# Fitting a minibinder to PTS sugar transporter subunit IIA

A protein surface that mixes exposed hydrocarbon with polar groups poses two chemical problems at once. A binder has to cover the nonpolar side chains closely, yet avoid taking water from a polar group without supplying another partner. The surface here belonged to PTS sugar transporter subunit IIA from an unclassified Rothia, and the binder was a three-helix protein of 69 residues. All structures and effects on binding came from computation, with none measured.

Target sequence: MFGFRRKKRTATLSTASYTPEELFSPVQGTYKPLNLVGDPVFSSGLLGEGYAVEATEKTINAPVSGRIVLIQNTLQACAICTPQGAEVLIHIGVDVAQRNHYGLKALVETGTQITAGEPLLRISREKEYASTPLPEVMVMVTNMKNFGVNITNNDVREVSSGEHIGYTKPR

Starting binder: SEEEFERRKEEKKEKLREILKQYGLEKAEAQLEYAEGLLLKHPAFDGLKEALEERIEYLRKEKKKSGEN

Computed backbone of the complex, before any changes:
Amino acid sequence: MFGFRRKKRTATLSTASYTPEELFSPVQGTYKPLNLVGDPVFSSGLLGEGYAVEATEKTINAPVSGRIVLIQNTLQACAICTPQGAEVLIHIGVDVAQRNHYGLKALVETGTQITAGEPLLRISREKEYASTPLPEVMVMVTNMKNFGVNITNNDVREVSSGEHIGYTKPR
Amino acid sequence: SEEEFERRKEEKKEKLREILKQYGLEKAEAQLEYAEGLLLKHPAFDGLKEALEERIEYLRKEKKKSGEN
């Protein structure tokens, strides 16, 4: 059993009310700090704290475990509430003119439980839109009064889907 | 507190107004149409619709003053 580093569990003594929750890359691609995304509403941090990945694949996986509390009607936004109450928003793309080019499909339903790494959304882009770059996928903790993020490597770099990025940080 | 929540909501809207000065009319109009779905009661987007509407109104008035109808 202890071949896995269960650091969070072993830190869960009688004071485990503040256990950090792991955040992962939702997709293979190029990781970048949120302040580098291509729209100032998102890059400002006013919507939340987090990161972005410029996708190079079409299946977007859950970056965190929790309950799905929102799937926006256009499917460009999905929110997961973690067991400790962090609200994590996943947002697909910043370019409004390209929203219809992605052909988004939800692979989950609101109200269900999801584990980090499980498929959340799929881009089913048709051939006529093949020249449209795949989107920036943003992961943001939005209830910033209560939670932030701790990201140890914020350099622009290539990441795999499911690669560990950081932790929620209770305030 | 409810007062603290409302104050933070208004502060965010003011910051959004400043940020949206980077938007021209066409971009602001496109973003408003898009943001309707983003405003599906998720508090992260509080104030964005109103700030976009204000920006669009301002830009439309400025274009009439310049004769660019």

At the outset, binder helix 1 lay against the target's Pro40, Val41 and Leu46. Helix 2 reached the target's Asp39, His91, Val96 and Arg99, while the following loop and helix 3 met its Leu47, Leu70, Leu89 and Thr142. Each variant carried several binder substitutions and was compared with the parent sequence, the best design up to that point.

## Helix 2 and the adjoining loop

Tyr34→Phe/Leu40→Tyr/Phe45→Met left predicted affinity about the same, and the parent sequence was retained. Without a hydroxyl, binder residue 34 lost its hydrogen bond to target His91, but the ring still packed there and also met target Gln72 and Ala77. Binder Met45 kept target Leu47 while losing Leu89, and Tyr40, like the leucine before it, only grazed the target. Gains and losses may have balanced.

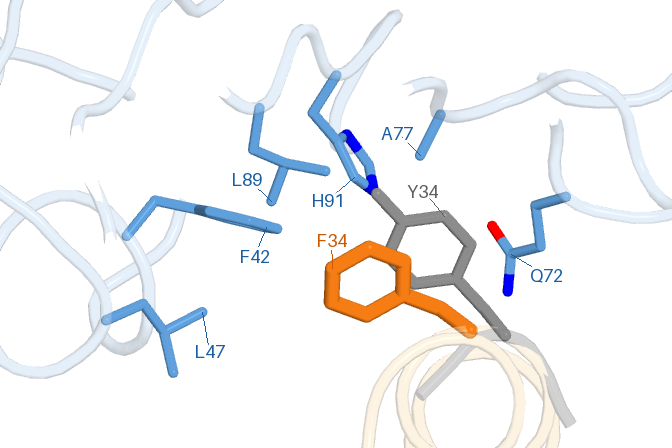
Tyr34→Phe near target Gln72, Ala77 and His91, with the old side chain in gray, the new one in orange and target residues in blue. These views use one predicted model apiece and draw its polar contacts as dashes; a bond that most other predictions lack is treated as absent in the text.

Leu16→Met/His42→Glu was a better predicted binder and became the parent sequence. In helix 1, the flexible methionine kept target Leu46 and reached Val41 as well, plausibly covering more nonpolar surface. In the loop, glutamate gave up histidine's contact with target Leu70 and lay against the polar Thr142 and Asn143. Either substitution could have supplied the gain.

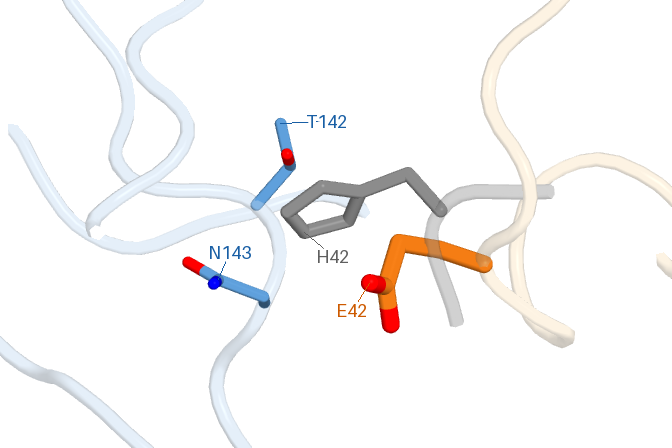
His42→Glu beside target Thr142 and Asn143.

## Around target Leu47 and Leu89

With Lys15→Leu/Gly37→Asn/Phe45→Tyr, predicted affinity fell sharply. Binder Leu15 lost the packing that lysine had made on target Leu46, and Asn37 hardly met the target. Binder Tyr45 still touched target Leu47 and Thr142 but no longer Leu89, perhaps because a hydroxyl was poorly suited to that nonpolar neighbor.

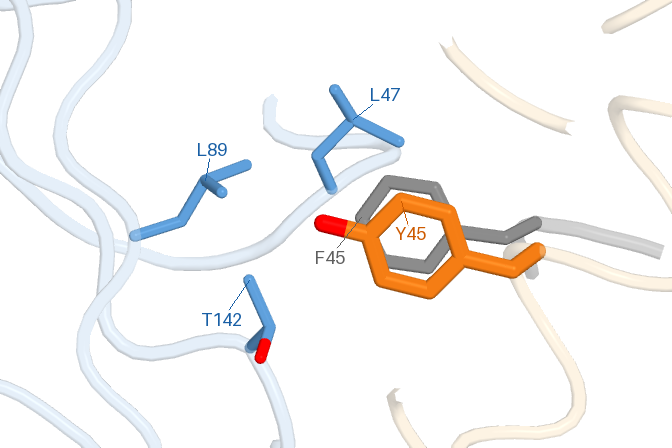
Phe45→Tyr among target Leu47, Leu89 and Thr142.

Lys27→Ser/Leu40→Ile/Phe45→Tyr also ranked far lower. Serine removed the binder's salt bridge to target Asp39, Ile40 moved from target Leu89 to Thr142, and Tyr45 again lost Leu89. Both tyrosine variants had thus withdrawn from the same leucine, although their other substitutions prevented a firm assignment of cause.

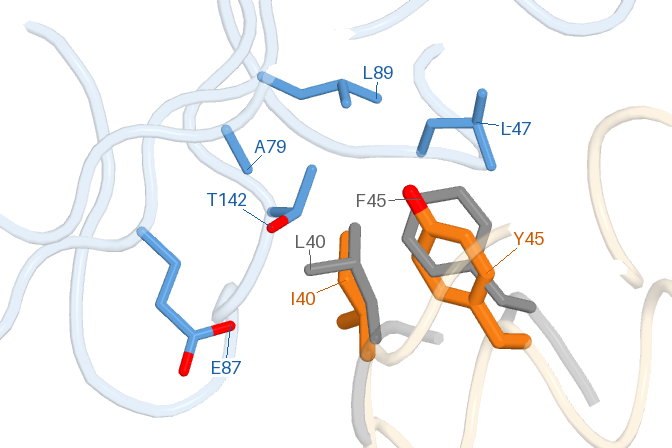
Phe45→Tyr and Leu40→Ile near target Leu47, Leu89 and Thr142.

## The face bearing target Leu70, His91 and Arg99

Tyr34→Ala/Gly37→Lys/Glu42→Phe gave a much poorer predicted binder. Binder Ala34 kept a backbone hydrogen bond to target Gln72 and touched Val96, but could not replace the ring's packing on Gln72, Ala77 and His91. Binder Lys37 scarcely reached the target, and Phe42 left target Thr142 and Asn143 for Leu70 and Ala79. Since phenylalanine had been tolerated at position 34, the ring probably mattered more than the hydroxyl.

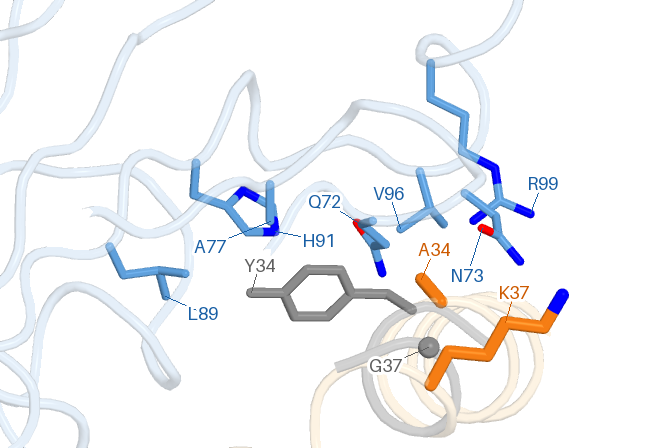
Tyr34→Ala and Gly37→Lys facing target Gln72, Asn73, Ala77 and His91.

Predicted affinity dropped steeply for Glu33→Trp/Leu40→Ile/Glu42→Asn. Tryptophan packed on target Arg99 but could not reproduce glutamate's salt bridge to it. Binder Ile40 traded target Leu89 for Leu70, and Asn42 made no lasting contact. The loss of charge pairing and a loosened loop were both possible causes.

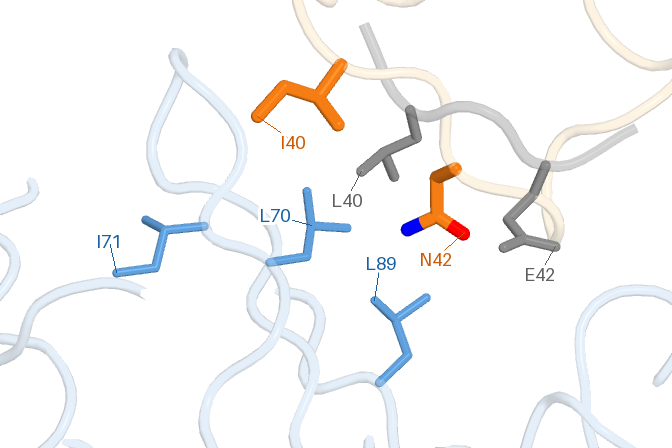
Glu42→Asn and Leu40→Ile near target Leu70, Ile71 and Leu89.

## The target loop at Leu46 and Leu47

Met16→Phe/Lys27→Gln/Gly37→Ser ranked higher, and all three substitutions entered the parent sequence. Binder Phe16 spread across target Val41, Leu46 and now Leu47, a broad nonpolar patch suited to an aromatic ring. Ser37 formed a hydrogen bond to target Gln72, which glycine had only brushed. Elsewhere, binder Lys12 gained a hydrogen bond to the backbone of target Leu46, and binder Arg8 met target Lys145. Gln27 lost the salt bridge to target Asp39, so that pairing was evidently dispensable in this combination.

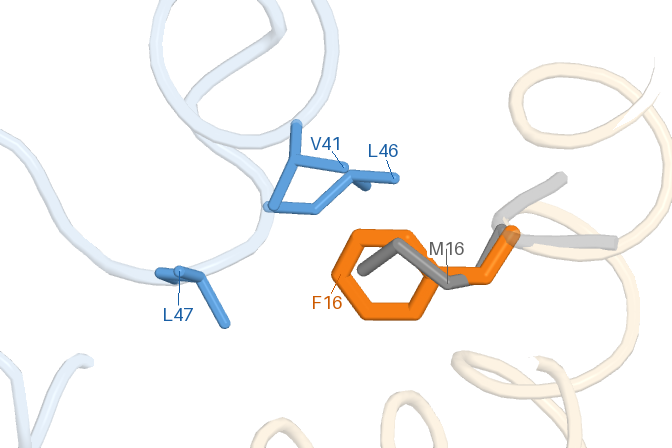
Met16→Phe against target Val41, Leu46 and Leu47.

Arg8→Met/Leu20→Val/Leu48→Met lowered predicted affinity greatly, and the binder shifted on the target. Binder Met8 touched target Met144 in place of Lys145, while Val20 remained marginal. Binder Met48 kept target Leu47 but exchanged Val41 for Thr142. The binder's Lys12, Lys15 and Phe16 all lost their hold on target Leu46, which the new contacts made by helix 1 apparently did not offset.

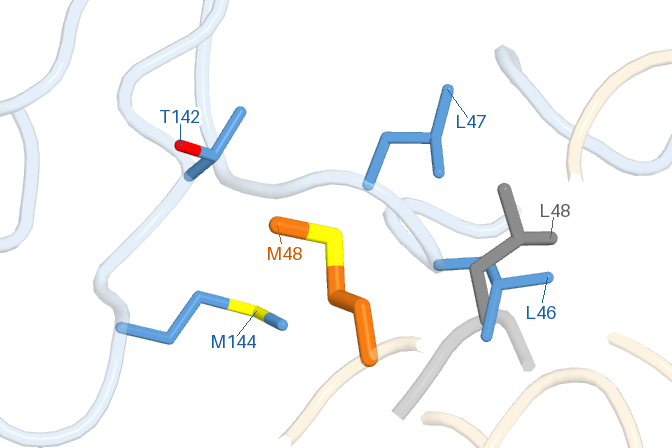
Leu48→Met near target Leu46, Leu47, Thr142 and Met144.

## Target Glu87 and Thr142

Phe16→Leu/Glu42→Asn was a poorer predicted binder. Asparagine relieved the close approach of binder Glu42 to the like-charged target Glu87, and formed hydrogen bonds to both Glu87 and target Thr142. Binder Leu16, however, kept only target Leu46, releasing Val41 and Leu47. The lost nonpolar cover may have outweighed the new hydrogen bonds.

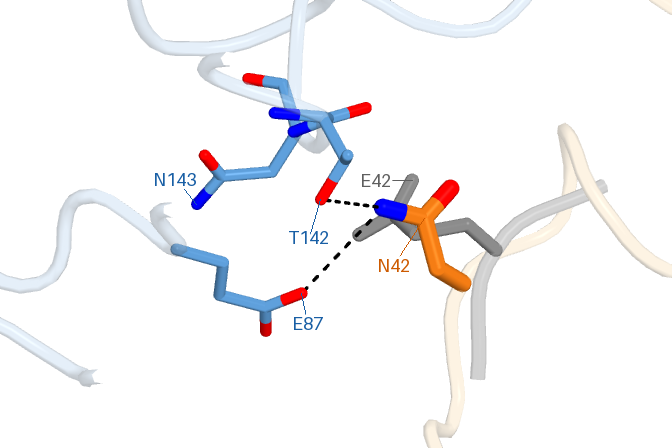
Glu42→Asn beside target Glu87, Thr142 and Asn143.

Glu4→Met/Leu38→Met/Glu42→Trp ranked much lower. Binder Met4 forfeited a salt bridge to target Lys145, while Met38 packed on target Gln72 and Ala77. The bulky Trp42 spread over target Val69, Leu70, Ala79, Glu87 and Thr142, but binder Leu40 lost target Leu70 and Leu89. The indole may have gained its surface at a neighbor's expense.

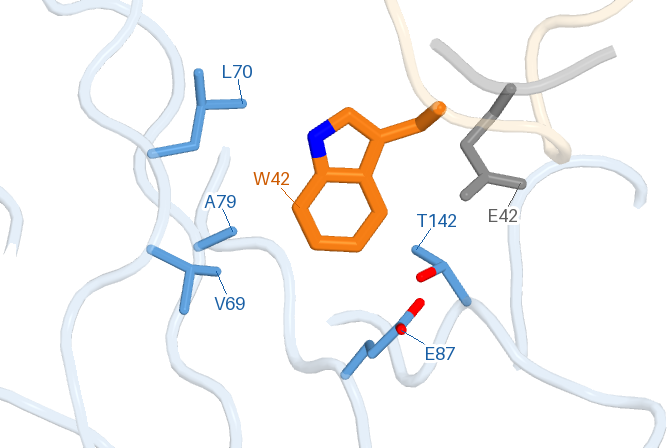
Glu42→Trp among target Val69, Leu70, Ala79, Glu87 and Thr142.

## The margins of the interface

Predicted affinity rose with Phe5→Tyr/Ala35→Val/Leu39→Gly, which became the parent sequence. None of the new side chains made steady contact with the target, and of the old ones only binder Leu39 had skimmed target Leu70. Binder Tyr23 gained packing on target Pro40 and binder Tyr34 on target Ala77, while the loop lost contact with target Leu89 and some with Thr142. These contacts did not explain the gain, though glycine might have eased the turn after helix 2.

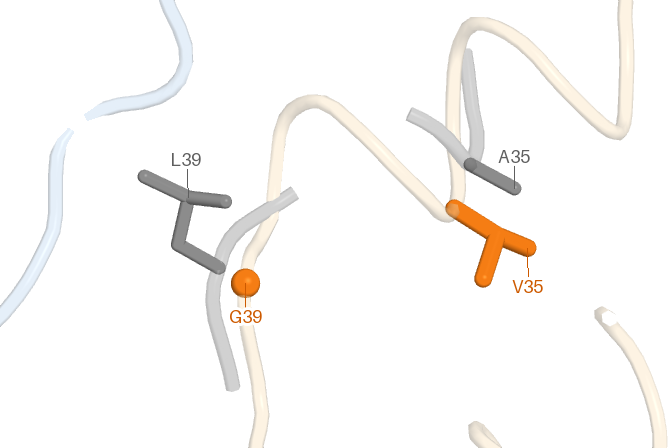
Leu39→Gly and Ala35→Val, with no target residue close enough to be drawn.

Arg8→Lys/Lys15→Glu ranked about level with the parent sequence and was not kept. Binder Lys8 lost arginine's contact with target Lys145. Glu15 packed on target Leu46 as lysine had, suggesting that the methylene groups of this side chain mattered more than the sign of its charge.

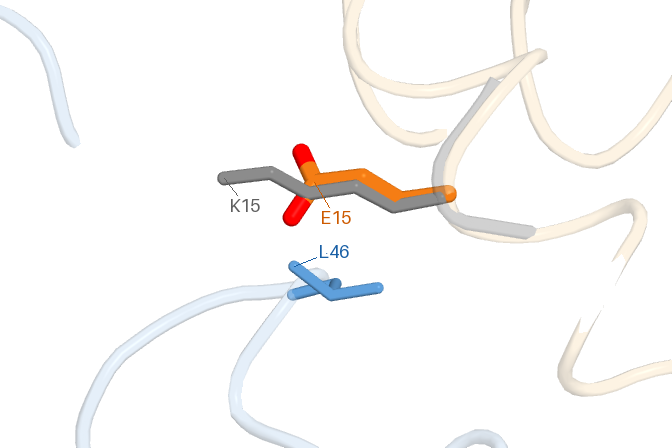
Lys15→Glu beside target Leu46.

## The strand residues around target Gln72 and Leu89

Gln31→Ile/Ser37→Lys/Asn69→Gln was a far poorer predicted binder. Binder residue 31 touched the target only lightly before and after, and residue 69 made no steady contact. Binder Lys37 still packed on target Gln72 but lost serine's hydrogen bond, and the neighboring Leu38 lost Gln72 as well. A long side chain at position 37 probably fitted this close approach badly.

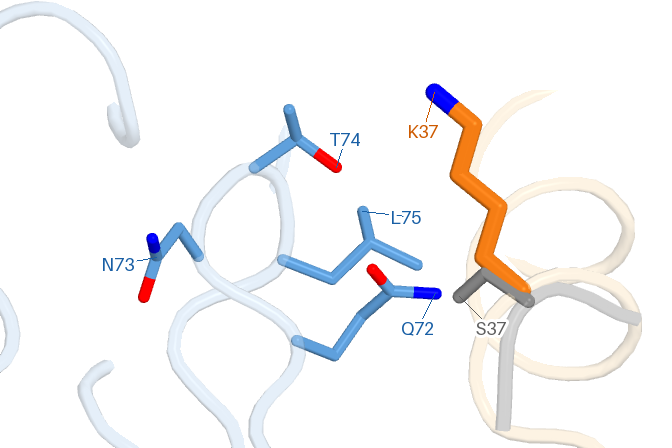
Ser37→Lys near target Gln72, Asn73, Thr74 and Leu75.

For Ile19→Leu/Leu38→Gln/Phe45→Met, predicted affinity fell a long way. Binder Leu19 kept target Pro40 but lost Val41. The polar Gln38 held only target Leu70, releasing Gln72 and Leu89, and Met45 held only target Leu47, releasing Leu89 and Thr142. Methionine at position 45 had been tolerated earlier, so the damage may have come from the other substitutions, or from uncovering target Leu89 on both sides at once.

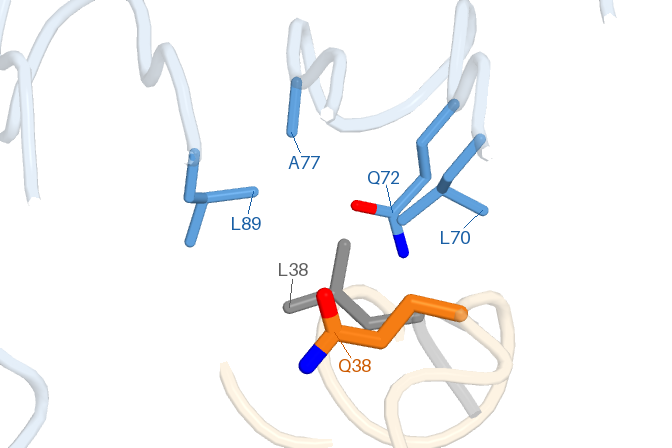
Leu38→Gln facing target Leu70, Gln72, Ala77 and Leu89.

Gln22→Ile/Ala30→Asn/Phe45→Trp made little difference to predicted affinity, and the parent sequence stood. Binder residues 22 and 30 kept their contacts with target Pro40 and Val96, respectively. Trp45 preserved packing on target Leu47, Leu89 and Thr142 and added a hydrogen bond to the Leu47 backbone, though binder Leu38 lost Leu89 and binder Tyr23 lost Pro40. Unlike tyrosine, this ring seemed able to satisfy its polar group while staying on both leucines.

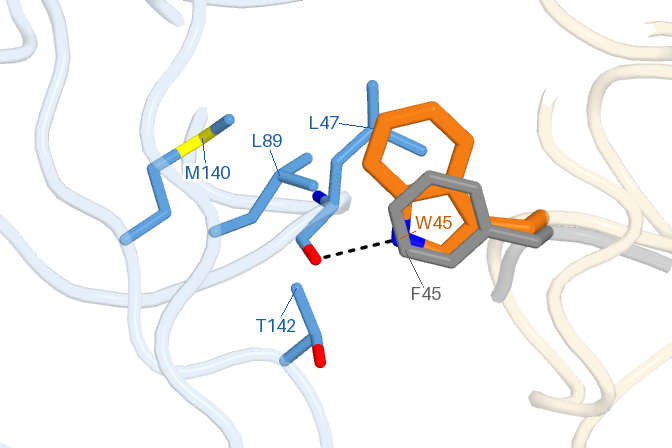
Phe45→Trp among target Leu47, Leu89, Met140 and Thr142.

Ser37→Tyr/Leu38→Val/Glu42→Ile ranked far below the parent sequence. Binder Tyr37 packed on target Leu70 and Gln72, exchanging the hydrogen bond to Gln72 for one to the backbone of target Ile71. The shorter Val38 lost target Leu70 and Leu89, and Ile42 touched target Thr142 instead of Asn143. Binder Phe45 and Leu48 also lost contacts, suggesting that the disturbance spread into helix 3.

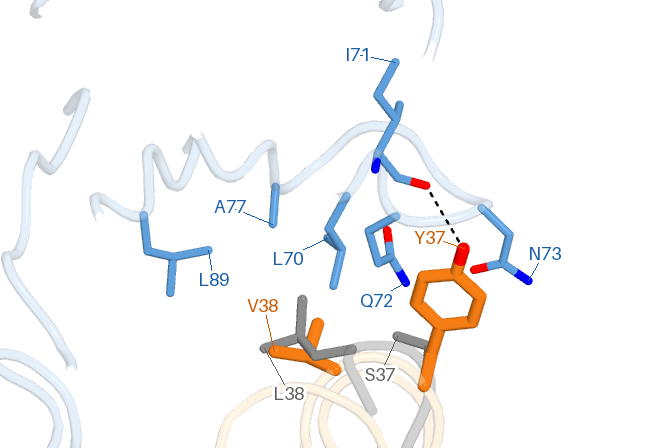
Leu38→Val and Ser37→Tyr near target Leu70, Ile71, Gln72 and Leu89.

## What the target asks of a binder

The best design was a far better predicted binder than the start, with a confidently modelled interface. It carried Phe5→Tyr/Leu16→Phe/Lys27→Gln/Ala35→Val/Gly37→Ser/Leu39→Gly/His42→Glu.

Final binder: SEEEYERRKEEKKEKFREILKQYGLEQAEAQLEYVESLGLKEPAFDGLKEALEERIEYLRKEKKKSGEN

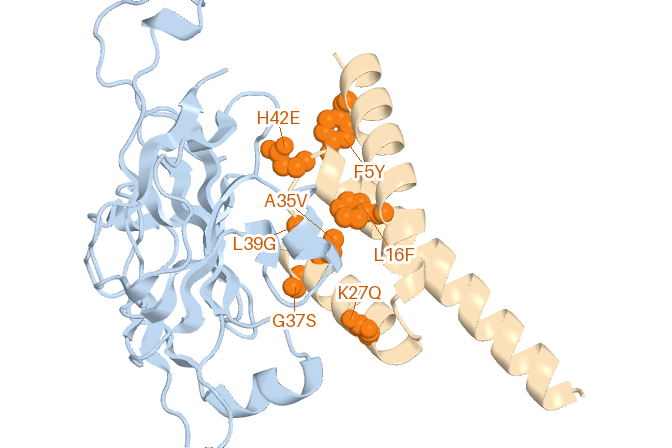
The final complex, with the target in pale blue, the binder in pale orange and side chains that differ from the start as orange spheres.

Because substitutions always came in groups, the preferences at single positions remained inferences. The predictions favored continuous nonpolar cover of target Pro40, Val41, Leu46 and Leu47, supplied by binder Phe16, Ile19, Tyr23 and Leu48. They also favored leucine at binder position 38, against target Leu70 and Leu89, and phenylalanine or tryptophan at 45, spanning target Leu47 and Leu89. An aromatic ring at binder position 34 suited target His91, and a small hydrogen-bonding serine at 37 suited target Gln72. Glutamate was favored at binder position 42, near target Asn143, although its contacts did not make the reason clear.

The predictions argued against tyrosine at binder position 45, alanine at 34, isoleucine at 40, bulky residues at 37 or 42, and the replacements tried for Leu38. The charge at binder position 15 and the salt bridge from 27 appeared less important. Above all, the favored designs added contacts while keeping the target's exposed leucines covered.